# Mutating a minibinder against a CopG domain protein

The target is a ribbon-helix-helix protein CopG domain-containing protein from the Terrabacteria group.

Target sequence: MYYVYKRHNKAVAMSTPVTTRLERGVLEAVQRRAARARRSRSDTIAELIRLGLDMLRYPGMTFVDGPAGLRAHIAGTGLDVWEIVTVHRAHRRSEDAVLRHLPQLSRRQLRTALAYWSNHREEIDAVLREQERAPEEWSREVAVSGPTGR

Starting binder sequence: SENRPLFKVIALQLREYYFYIKNSPAEALAEVMKRFNKTEEELKRIMKEVAEEVAPKAGFTSEEIERILSSGNPEDIVNFAFKIYVAMAKL

The two are predicted to dock like this:
């Protein structure tokens, strides 16, 4: 038995094969990343290229590894896009309120995060939903995995 | 309060950083304080305000809140942040 994400026909139907040569060190790094994520080398390459294109489109953005995969991040601020969107929504989309609460963030960086979100709503909204998992589930996770409480 | 949305983001990031990145309460707190540009005093003030809002439901007394936030033990602070978040999420 095997677990292959390629069993979802959407990826195959939307892809076009491309062949290129990679330096050995780059290929080895891709393979290590693919193994850690339990993903194919091919899908890992495609993802990394897509992220690189996003970084070019949204100057000042980067991506950081997390337990559920890569997260969109504003370089130099310590803030993920989903964190910025959460504060922005909670303050009735007031940019001034966000910048008051997150003073390390420039207005340009705030607008970059909001632009990324508007073009990647499904991705960012999915992160938001995962971060708001039922309190009961989160409480059990902390009790089992966290430091001995008290 | 106006600190509830900020605390929510802080607590969720603290959970991720502590459990999946550093595994040290002291380092996780230091990283979260750095990421949100908060001093220890500012973070404790935010935690106190939210804890007092949820105290009737969560069963926290004012004395317990002050004792925990004054403890100087990073593990106690991290655990309290998680308890506050869980109580807040049920409101």
């Amino acid at each position: 038995m095997y677990y292959v994400y390629k069993r979802h026909n959407k990826a195959v139907a939307m892809s076009t094969p491309v062949t290129t040569r990679l330096e050995r060190g780059v290929l080895e790094a891709v393979q290590r990343r693919a193994a850690r994520a339990r993903r194919s080398r091919s899908d890992t390459i495609a993802e990394l290229i897509r992220l690189g294109l996003d970084m070019l489109r949204y100057p000042g953005m980067t991506f950081v590894d997390g337990p559920a995969g890569l997260r969109a991040h504003i370089a130099g601020t310590g803030l993920d896009v989903w964190e910025i969107v959460t504060v922005h929504r909670a303050h009735r989309r007031s940019e001034d309120a966000v910048l008051r609460h997150l003073p390390q963030l420039s207005r340009r960086q705030l607008r970059t995060a909001l632009a990324y979100w508007s073009n990647h709503r499904e991705e960012i909204d999915a992160v938001l939903r995962e971060q708001e998992r039922a309190p009961e589930e989160w409480s059990r996770e902390v009790a089992v995995s966290g430091p001995t409480g008290r | 309060s106006e600190n509830r949305p900020l605390f929510k983001v802080i607590a969720l990031q603290l959970r991720e950083y502590y459990f999946y990145i550093k595994n040290s309460p002291a380092e996780a707190l230091a990283e979260v304080m750095k990421r949100f540009n908060k001093t220890e005093e500012e973070l404790k003030r935010i935690m106190k305000e939210v804890a007092e809002e949820v105290a009737p439901k969560a069963g926290f007394t004012s004395e317990e809140i002050e004792r925990i936030l004054s403890s100087g033990n990073p593990e106690d602070i991290v655990n309290f942040a998680f308890k506050i978040y869980v109580a807040m999420a049920k409101l």

All structures and rankings here come from computed predictions, and none reflects a measured affinity.

## Mutant 1: Val9 to Leu, Leu12 to Ile, Phe60 to Tyr

Positions 9 and 12 lie in the binder's first helix, and position 60 in a loop. The starting design cannot be placed reliably on the target, so the old residues have no assignable contacts.

The mutant ranks far better and becomes the parent sequence. Leu9 rests against the target's Trp82, Glu83 and Thr86, and Ile12 against its Trp138, while Tyr60 finds no lasting partner. Better hydrophobic fit along helix 1 is a plausible reason, though the mutations are not tested separately.

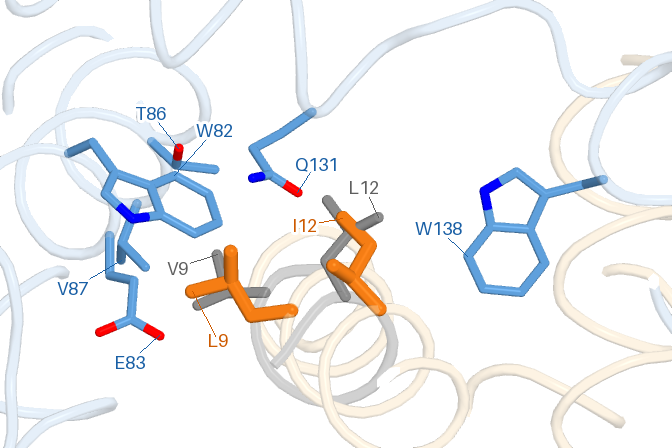
Val9 to Leu and Leu12 to Ile near target Trp82, Glu83, Thr86 and Trp138, with old side chains gray, new ones orange and target residues blue. Throughout, dashed lines are the polar contacts of just the one model drawn; some don't hold up in repeat predictions, and the text doesn't count them.

## Mutant 2: Leu6 to Gln

Leu6, in helix 1, only grazes the target's His101 and Leu102.

With glutamine, the design ranks far worse and has no dependable placement. Such light contacts hardly explain this; leucine may supply a nonpolar surface that helps seat the helix.

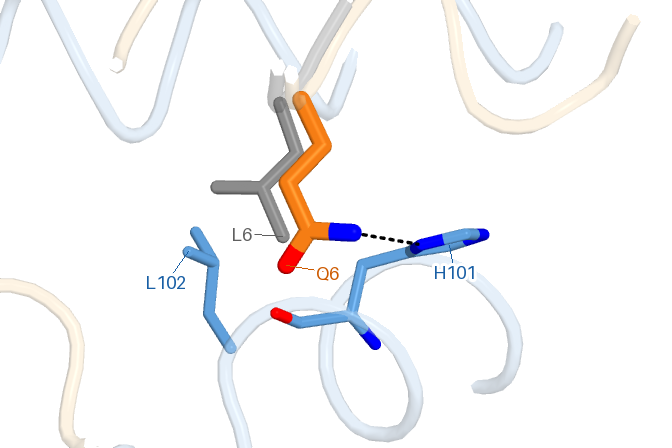
Leu6 to Gln beside target His101 and Leu102.

## Mutant 3: Gln13 to Tyr, Arg15 to Leu, Arg35 to Thr

In helix 1, Gln13 brushes target Trp82 and Glu83, while Arg15 lies against target Trp138 and Val142 and forms a salt bridge with Glu141. Arg35, in helix 2, pairs with target Asp80 and Glu83, close to the like-charged Arg71.

This combination ranks far worse, and its position on the target is uncertain. Removing positive charges that face acidic residues could be costly, but no single mutation can be blamed.

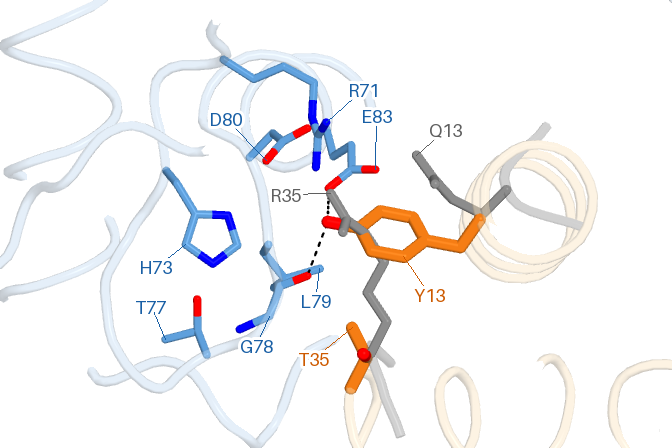
Arg35 to Thr and Gln13 to Tyr near target Arg71, Asp80 and Glu83.

## Mutant 4: Ala11 to Trp, Lys38 to His, Gly59 to Trp

Ala11 of helix 1 sits against target Trp138. Of the loop residues, Lys38 hydrogen bonds to the backbone of target His101, and Gly59 has no regular partner.

The result ranks far worse, with no trustworthy arrangement of the complex. Tryptophan might crowd position 11 or strain the glycine loop, and histidine may not reach as far as lysine.

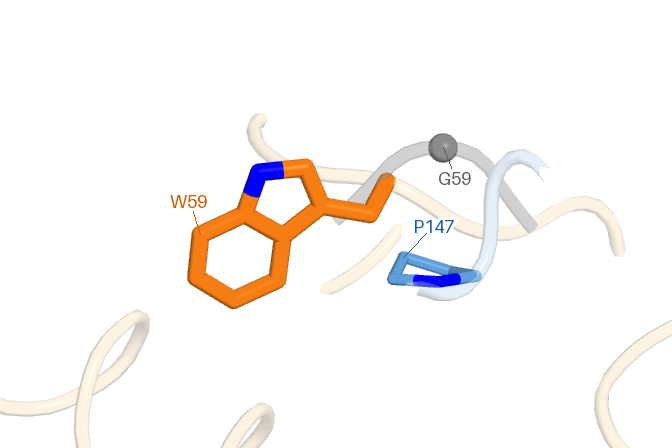
Gly59 to Trp near target Pro147.

## Mutant 5: Leu9 to Ala

Leu9 extends from helix 1 to the target's Trp82, Glu83 and Thr86.

Shortening it gives a design that ranks far worse and no longer docks convincingly. Alanine suits a helix, so the likely problem is the loss of nonpolar bulk at the interface.

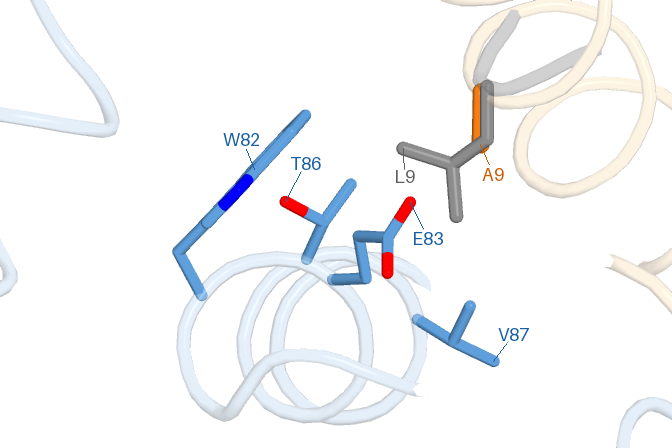
Leu9 to Ala, laid onto the earlier design's pose, with target Trp82, Glu83, Thr86 and Val87.

## Mutant 6: Arg35 to Ala, Lys83 to Tyr

The binder's Arg35 makes salt bridges to target Asp80 and Glu83. Its Lys83, in helix 5, hydrogen bonds to target Ser145.

The pair ranks far worse and leaves the binding mode unresolved. Arg35 is again removed in a poorly ranked mutant, but again alongside another change, so its importance is only suggested.

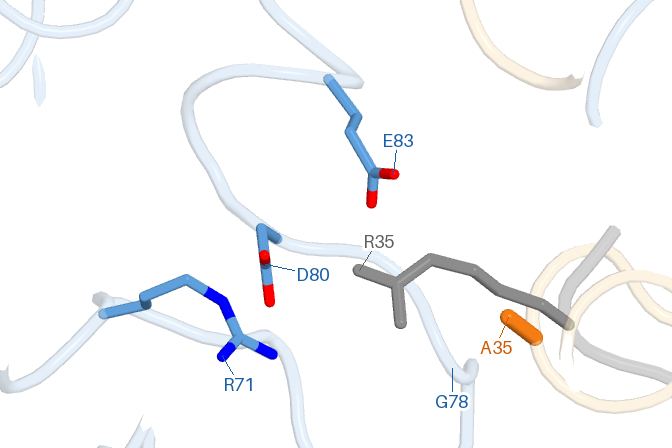
Arg35 to Ala near target Arg71, Asp80 and Glu83.

## Mutant 7: Glu2 to Asp, Leu9 to Thr

Glu2, in the binder's opening loop, pairs with target Arg100, touches His91, and makes backbone hydrogen bonds with His91 and His101. Leu9 covers the target patch around Trp82.

This mutant ranks far worse, and no reliable complex emerges. Threonine is smaller and more polar than leucine, so the result fits the one for alanine, although the shorter acid at position 2 may also contribute.

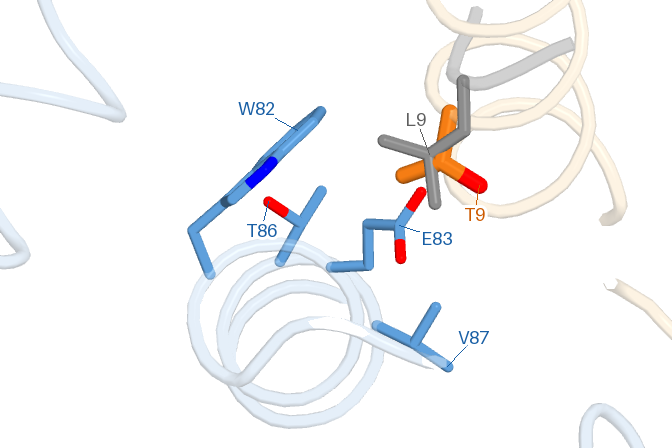
Leu9 to Thr beside target Trp82, Glu83, Thr86 and Val87.

## Mutant 8: Phe36 to Ile

Phe36, in helix 2, leans on target Leu79 and Glu83.

The isoleucine version ranks worse, so the parent sequence stays. Ile36 just reaches target Gln104, and the binder shifts. Its Gln13, Glu16 and Phe19 gain contacts with target Glu83, Arg71 and Ser145, respectively, but Leu9 leaves target Trp82 and Thr86. Disturbing Leu9 may cost more than those contacts return.

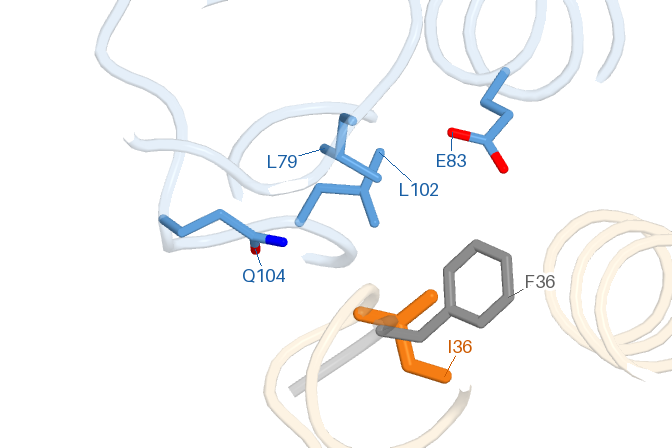
Phe36 to Ile among target Leu79, Glu83, Leu102 and Gln104.

## Mutant 9: Gln13 to Arg

Gln13 makes only glancing contact from helix 1 with target Trp82 and Glu83.

Arginine ranks better, and this mutant becomes the parent sequence. Arg13 forms salt bridges with target Asp80 and Glu83, and the binder's Arg35 is no longer close to target Arg71. A long, positive side chain appears to complement this acidic patch better than a neutral amide.

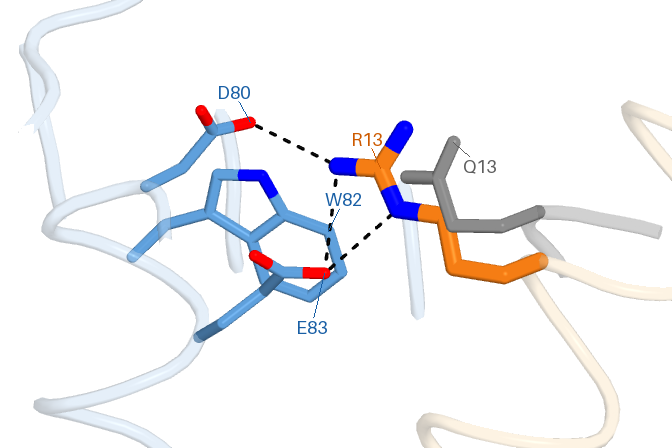
Gln13 to Arg facing target Asp80, Trp82 and Glu83.

## Mutant 10: Asn3 to Tyr, Pro74 to Asp, Val86 to Ile

Asn3, early in helix 1, skims target His101. In helix 5, Pro74 makes no consistent contact, while Val86 meets target Trp138 and Ser139.

The mutant ranks better, and all three mutations enter the parent sequence. Tyr3 now lies against target His101, as does the binder's Glu2. Ile86 stays on target Trp138, and Asp74 has no partner. Fuller coverage of the histidine may help, but the credit belongs to the set.

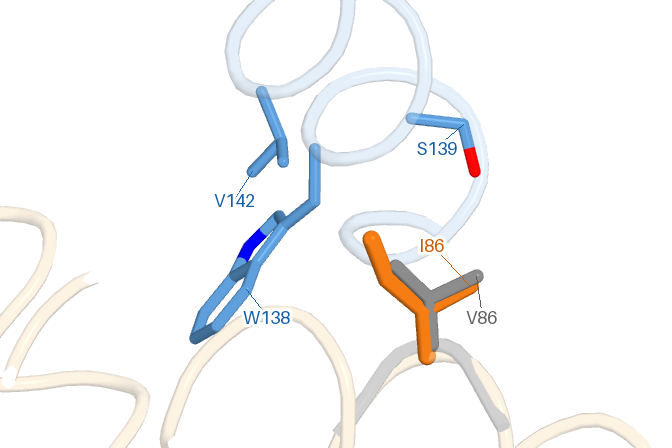
Val86 to Ile near target Trp138, Ser139 and Val142.

## Mutant 11: Tyr3 to Arg, Phe36 to Gln, Lys83 to Arg

In the current parent sequence, Tyr3 contacts target His101, Phe36 contacts target Leu79 and Leu102, and Lys83 has no persistent partner.

The design ranks about the same and is not carried forward. None of the new side chains holds a contact, and the binder adopts a different pose. The contacts do not explain the tie, which cautions against calling either aromatic ring indispensable.

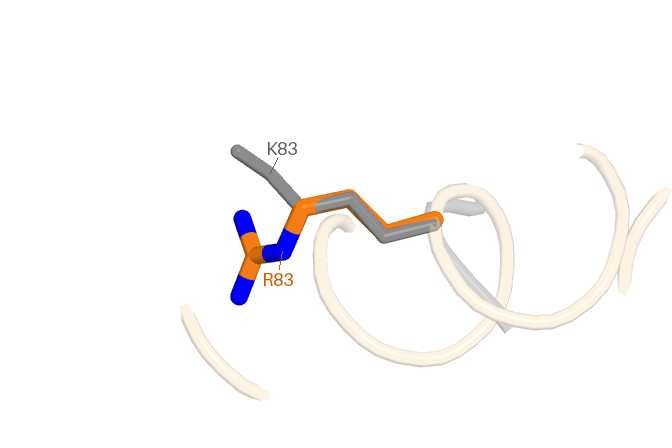
Lys83 to Arg, with the old binder laid onto the new pose and no target residue close enough to draw.

## Mutant 12: Leu6 to Gly

Leu6 still makes only faint contact with target His101 and Leu102.

Glycine here ranks far worse. It makes no stable contact, and the binder's Glu2 loses its interactions with target His91, Arg100 and His101. Together with the glutamine result, this suggests that leucine helps position the binder's N-terminal end; glycine may also loosen the helix.

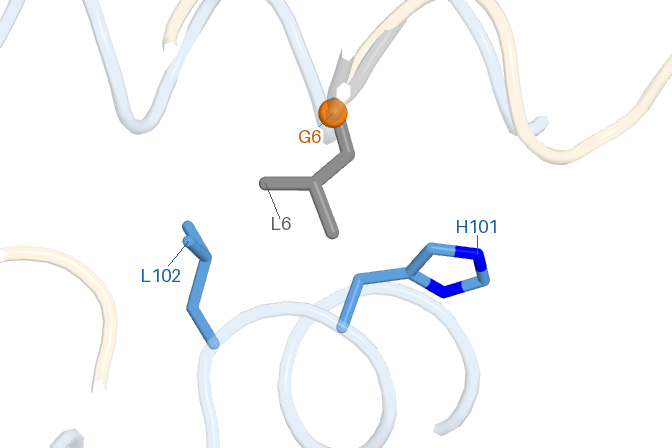
Leu6 to Gly beside target His101 and Leu102.

## Mutant 13: Arg13 to Asn, Asn73 to Glu, Ile86 to Gln

Arg13 pairs with target Asp80 and Glu83, and Ile86 rests on target Trp138. Asn73, in a loop, has no steady partner.

Together these mutations rank far worse. Asn13 offers a hydrogen bond to target Glu83, Gln86 touches target Pro135 and hydrogen bonds to Ser139, and Glu73 stays unengaged. The binder's Arg35 again approaches target Arg71. Neutral hydrogen bonds seem a poor trade for salt bridges and hydrophobic contact.

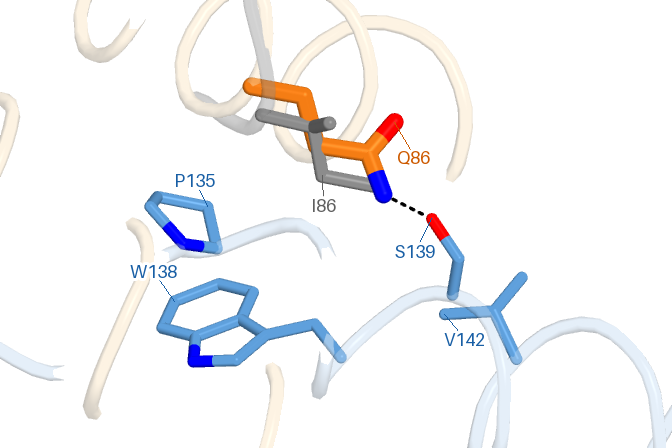
Ile86 to Gln near target Pro135, Trp138, Ser139 and Val142.

## Mutant 14: Glu2 to Arg, Arg15 to Ala

Glu2 pairs with target Arg100, touches His101 and makes a backbone hydrogen bond with His91. Arg15 lies on target Trp138 and bridges to Glu137 and Glu141.

This mutant also ranks far worse. Arg2 keeps only the backbone bond, Ala15 keeps only the tryptophan contact, and the binder's Arg35 comes near target Arg71. Reversing the charge opposite target Arg100 is a likely cost, as is losing the polar group at position 15.

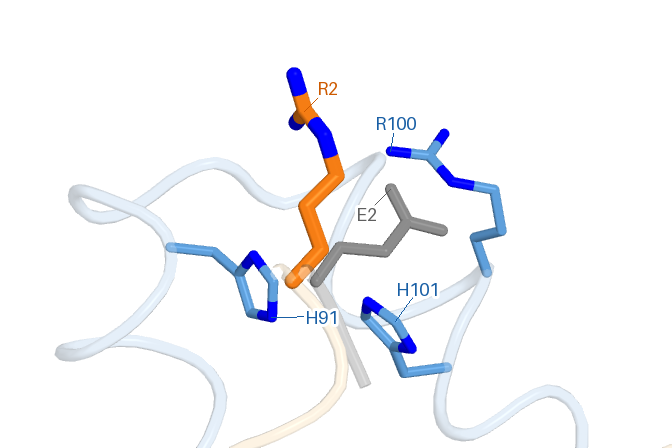
Glu2 to Arg near target His91, Arg100 and His101.

## Mutant 15: Arg15 to His, Phe19 to Lys

Arg15 contacts target Trp138 and pairs with Glu137 and Glu141. One helical turn along, Phe19 rests against target Ser145.

The double mutant ranks better and takes over as the parent sequence. His15 lies against target Trp138 and hydrogen bonds to both it and Glu141, which Lys19 lightly touches. A salt bridge from position 15 is thus not required in this setting. Histidine may suit the site by combining a flat ring with polar atoms, while lysine keeps a positive charge nearby.

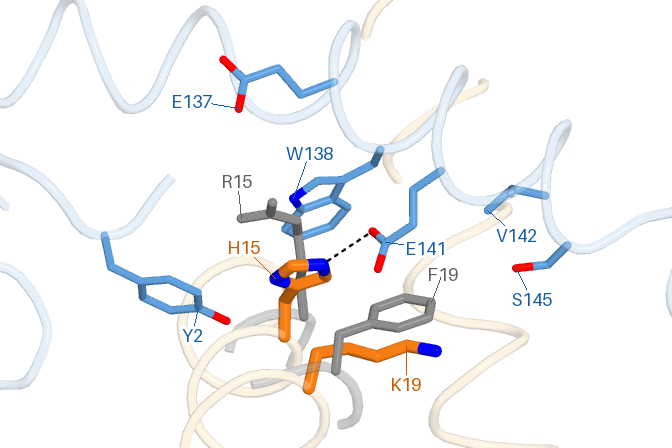
Arg15 to His and Phe19 to Lys near target Glu137, Trp138, Glu141 and Ser145.

## Mutant 16: Pro5 to Asn, Ala11 to Phe, Glu16 to Trp

All three positions belong to helix 1. Pro5 nestles against target Ala90 and His91, Ala11 against target Trp138, and Glu16 against target Pro67.

The design ranks far worse and cannot be placed with confidence. As in mutant 4, a large ring replaces Ala11, hinting at limited room, though either accompanying mutation could be responsible.

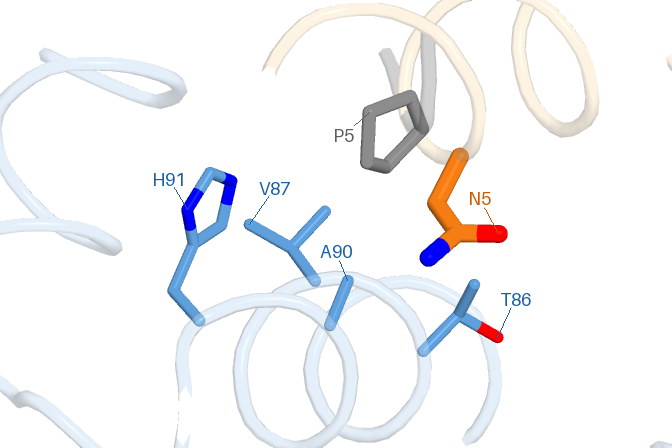
Pro5 to Asn near target Thr86, Val87, Ala90 and His91.

## Mutant 17: Asn37 to Ala, Asn79 to Met

The loop residue Asn37 touches target Gln104, while Asn79 in helix 5 has no lasting contact.

The ranking is essentially unchanged, and the parent sequence is kept. Ala37 lets go of the target, and Met79 reaches target Val142. Binder Glu16 pairs with target Arg71, while Arg13 bonds to the target's Gly78 backbone but also nears Arg71. Binder Arg35 loses its salt bridges, and Lys38 its hydrogen bond. Gains and losses may cancel.

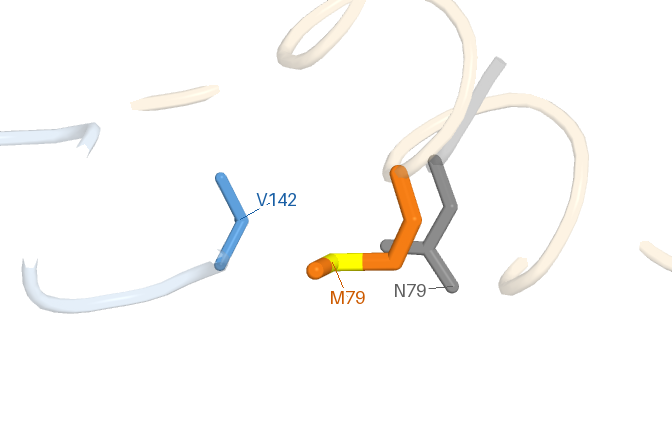
Asn79 to Met beside target Val142.

## Mutant 18: Asn37 to Ala, Ala58 to Leu, Tyr85 to Phe

Asn37 contacts target Gln104, and Ala58 in helix 3 has no regular partner. Tyr85, in helix 5, lies against target Pro135 and Trp138.

This mutant ranks level with the parent sequence and is not adopted. Ala37 retains its contact, Leu58 grazes target Arg150, and Phe85 keeps tyrosine's partners while adding target Ala134. Binder Arg13 nears target Arg71, and Arg35 loses its link to target Asp80. The ring at position 85 probably matters more than its hydroxyl.

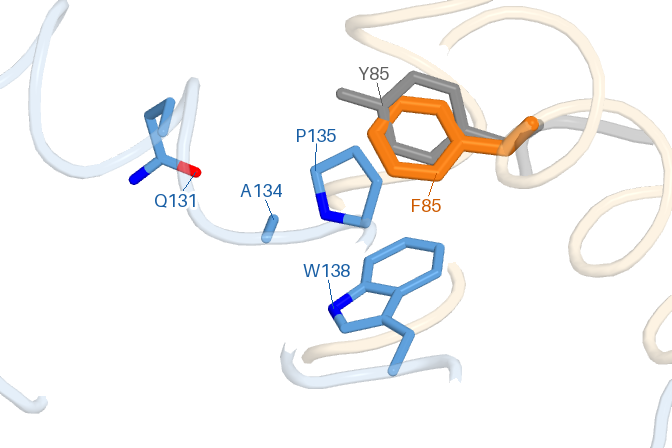
Tyr85 to Phe near target Gln131, Ala134, Pro135 and Trp138.

## The final design

Mutant 15 is the best overall, combining the mutations from mutants 1, 9, 10 and 15. It ranks far better than the start, and its interface is predicted with confidence.

Final binder sequence: SEYRPLFKLIAIRLHEYYKYIKNSPAEALAEVMKRFNKTEEELKRIMKEVAEEVAPKAGYTSEEIERILSSGNDEDIVNFAFKIYIAMAKL

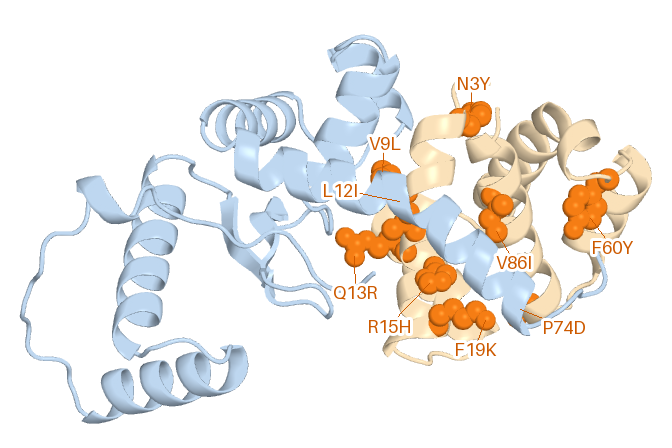
The whole final complex, with the target pale blue, the binder pale orange and side chains that differ from the start as orange spheres.

## What the predictions favor

Binder helix 1 carries much of the modelled interface. The predictions favor leucine at position 9, against target Trp82, Glu83 and Thr86, and leucine at position 6 despite its light contacts. Target Trp138 is surrounded by the binder's small Ala11, hydrophobic Ile12 and Ile86, aromatic Phe82 and Tyr85, and His15, which also hydrogen bonds to target Glu141.

Complementary charge is favored too. Arginine at binder position 13 has the clearest support, joining Arg35 opposite target Asp80 and Glu83, while binder Glu2 faces target Arg100. Nearby, binder Tyr3 covers target His101 and Pro5 meets target Ala90 and His91.

Single mutations argue against alanine at position 9, glutamine or glycine at 6, and isoleucine at 36. Combined mutations, less conclusively, warn against large rings at 11, a positive charge at 2, a polar side chain at 86, and replacing Arg13 or Arg35. Added contacts at the edge bring no predicted gain in the mutants that also give up existing ones.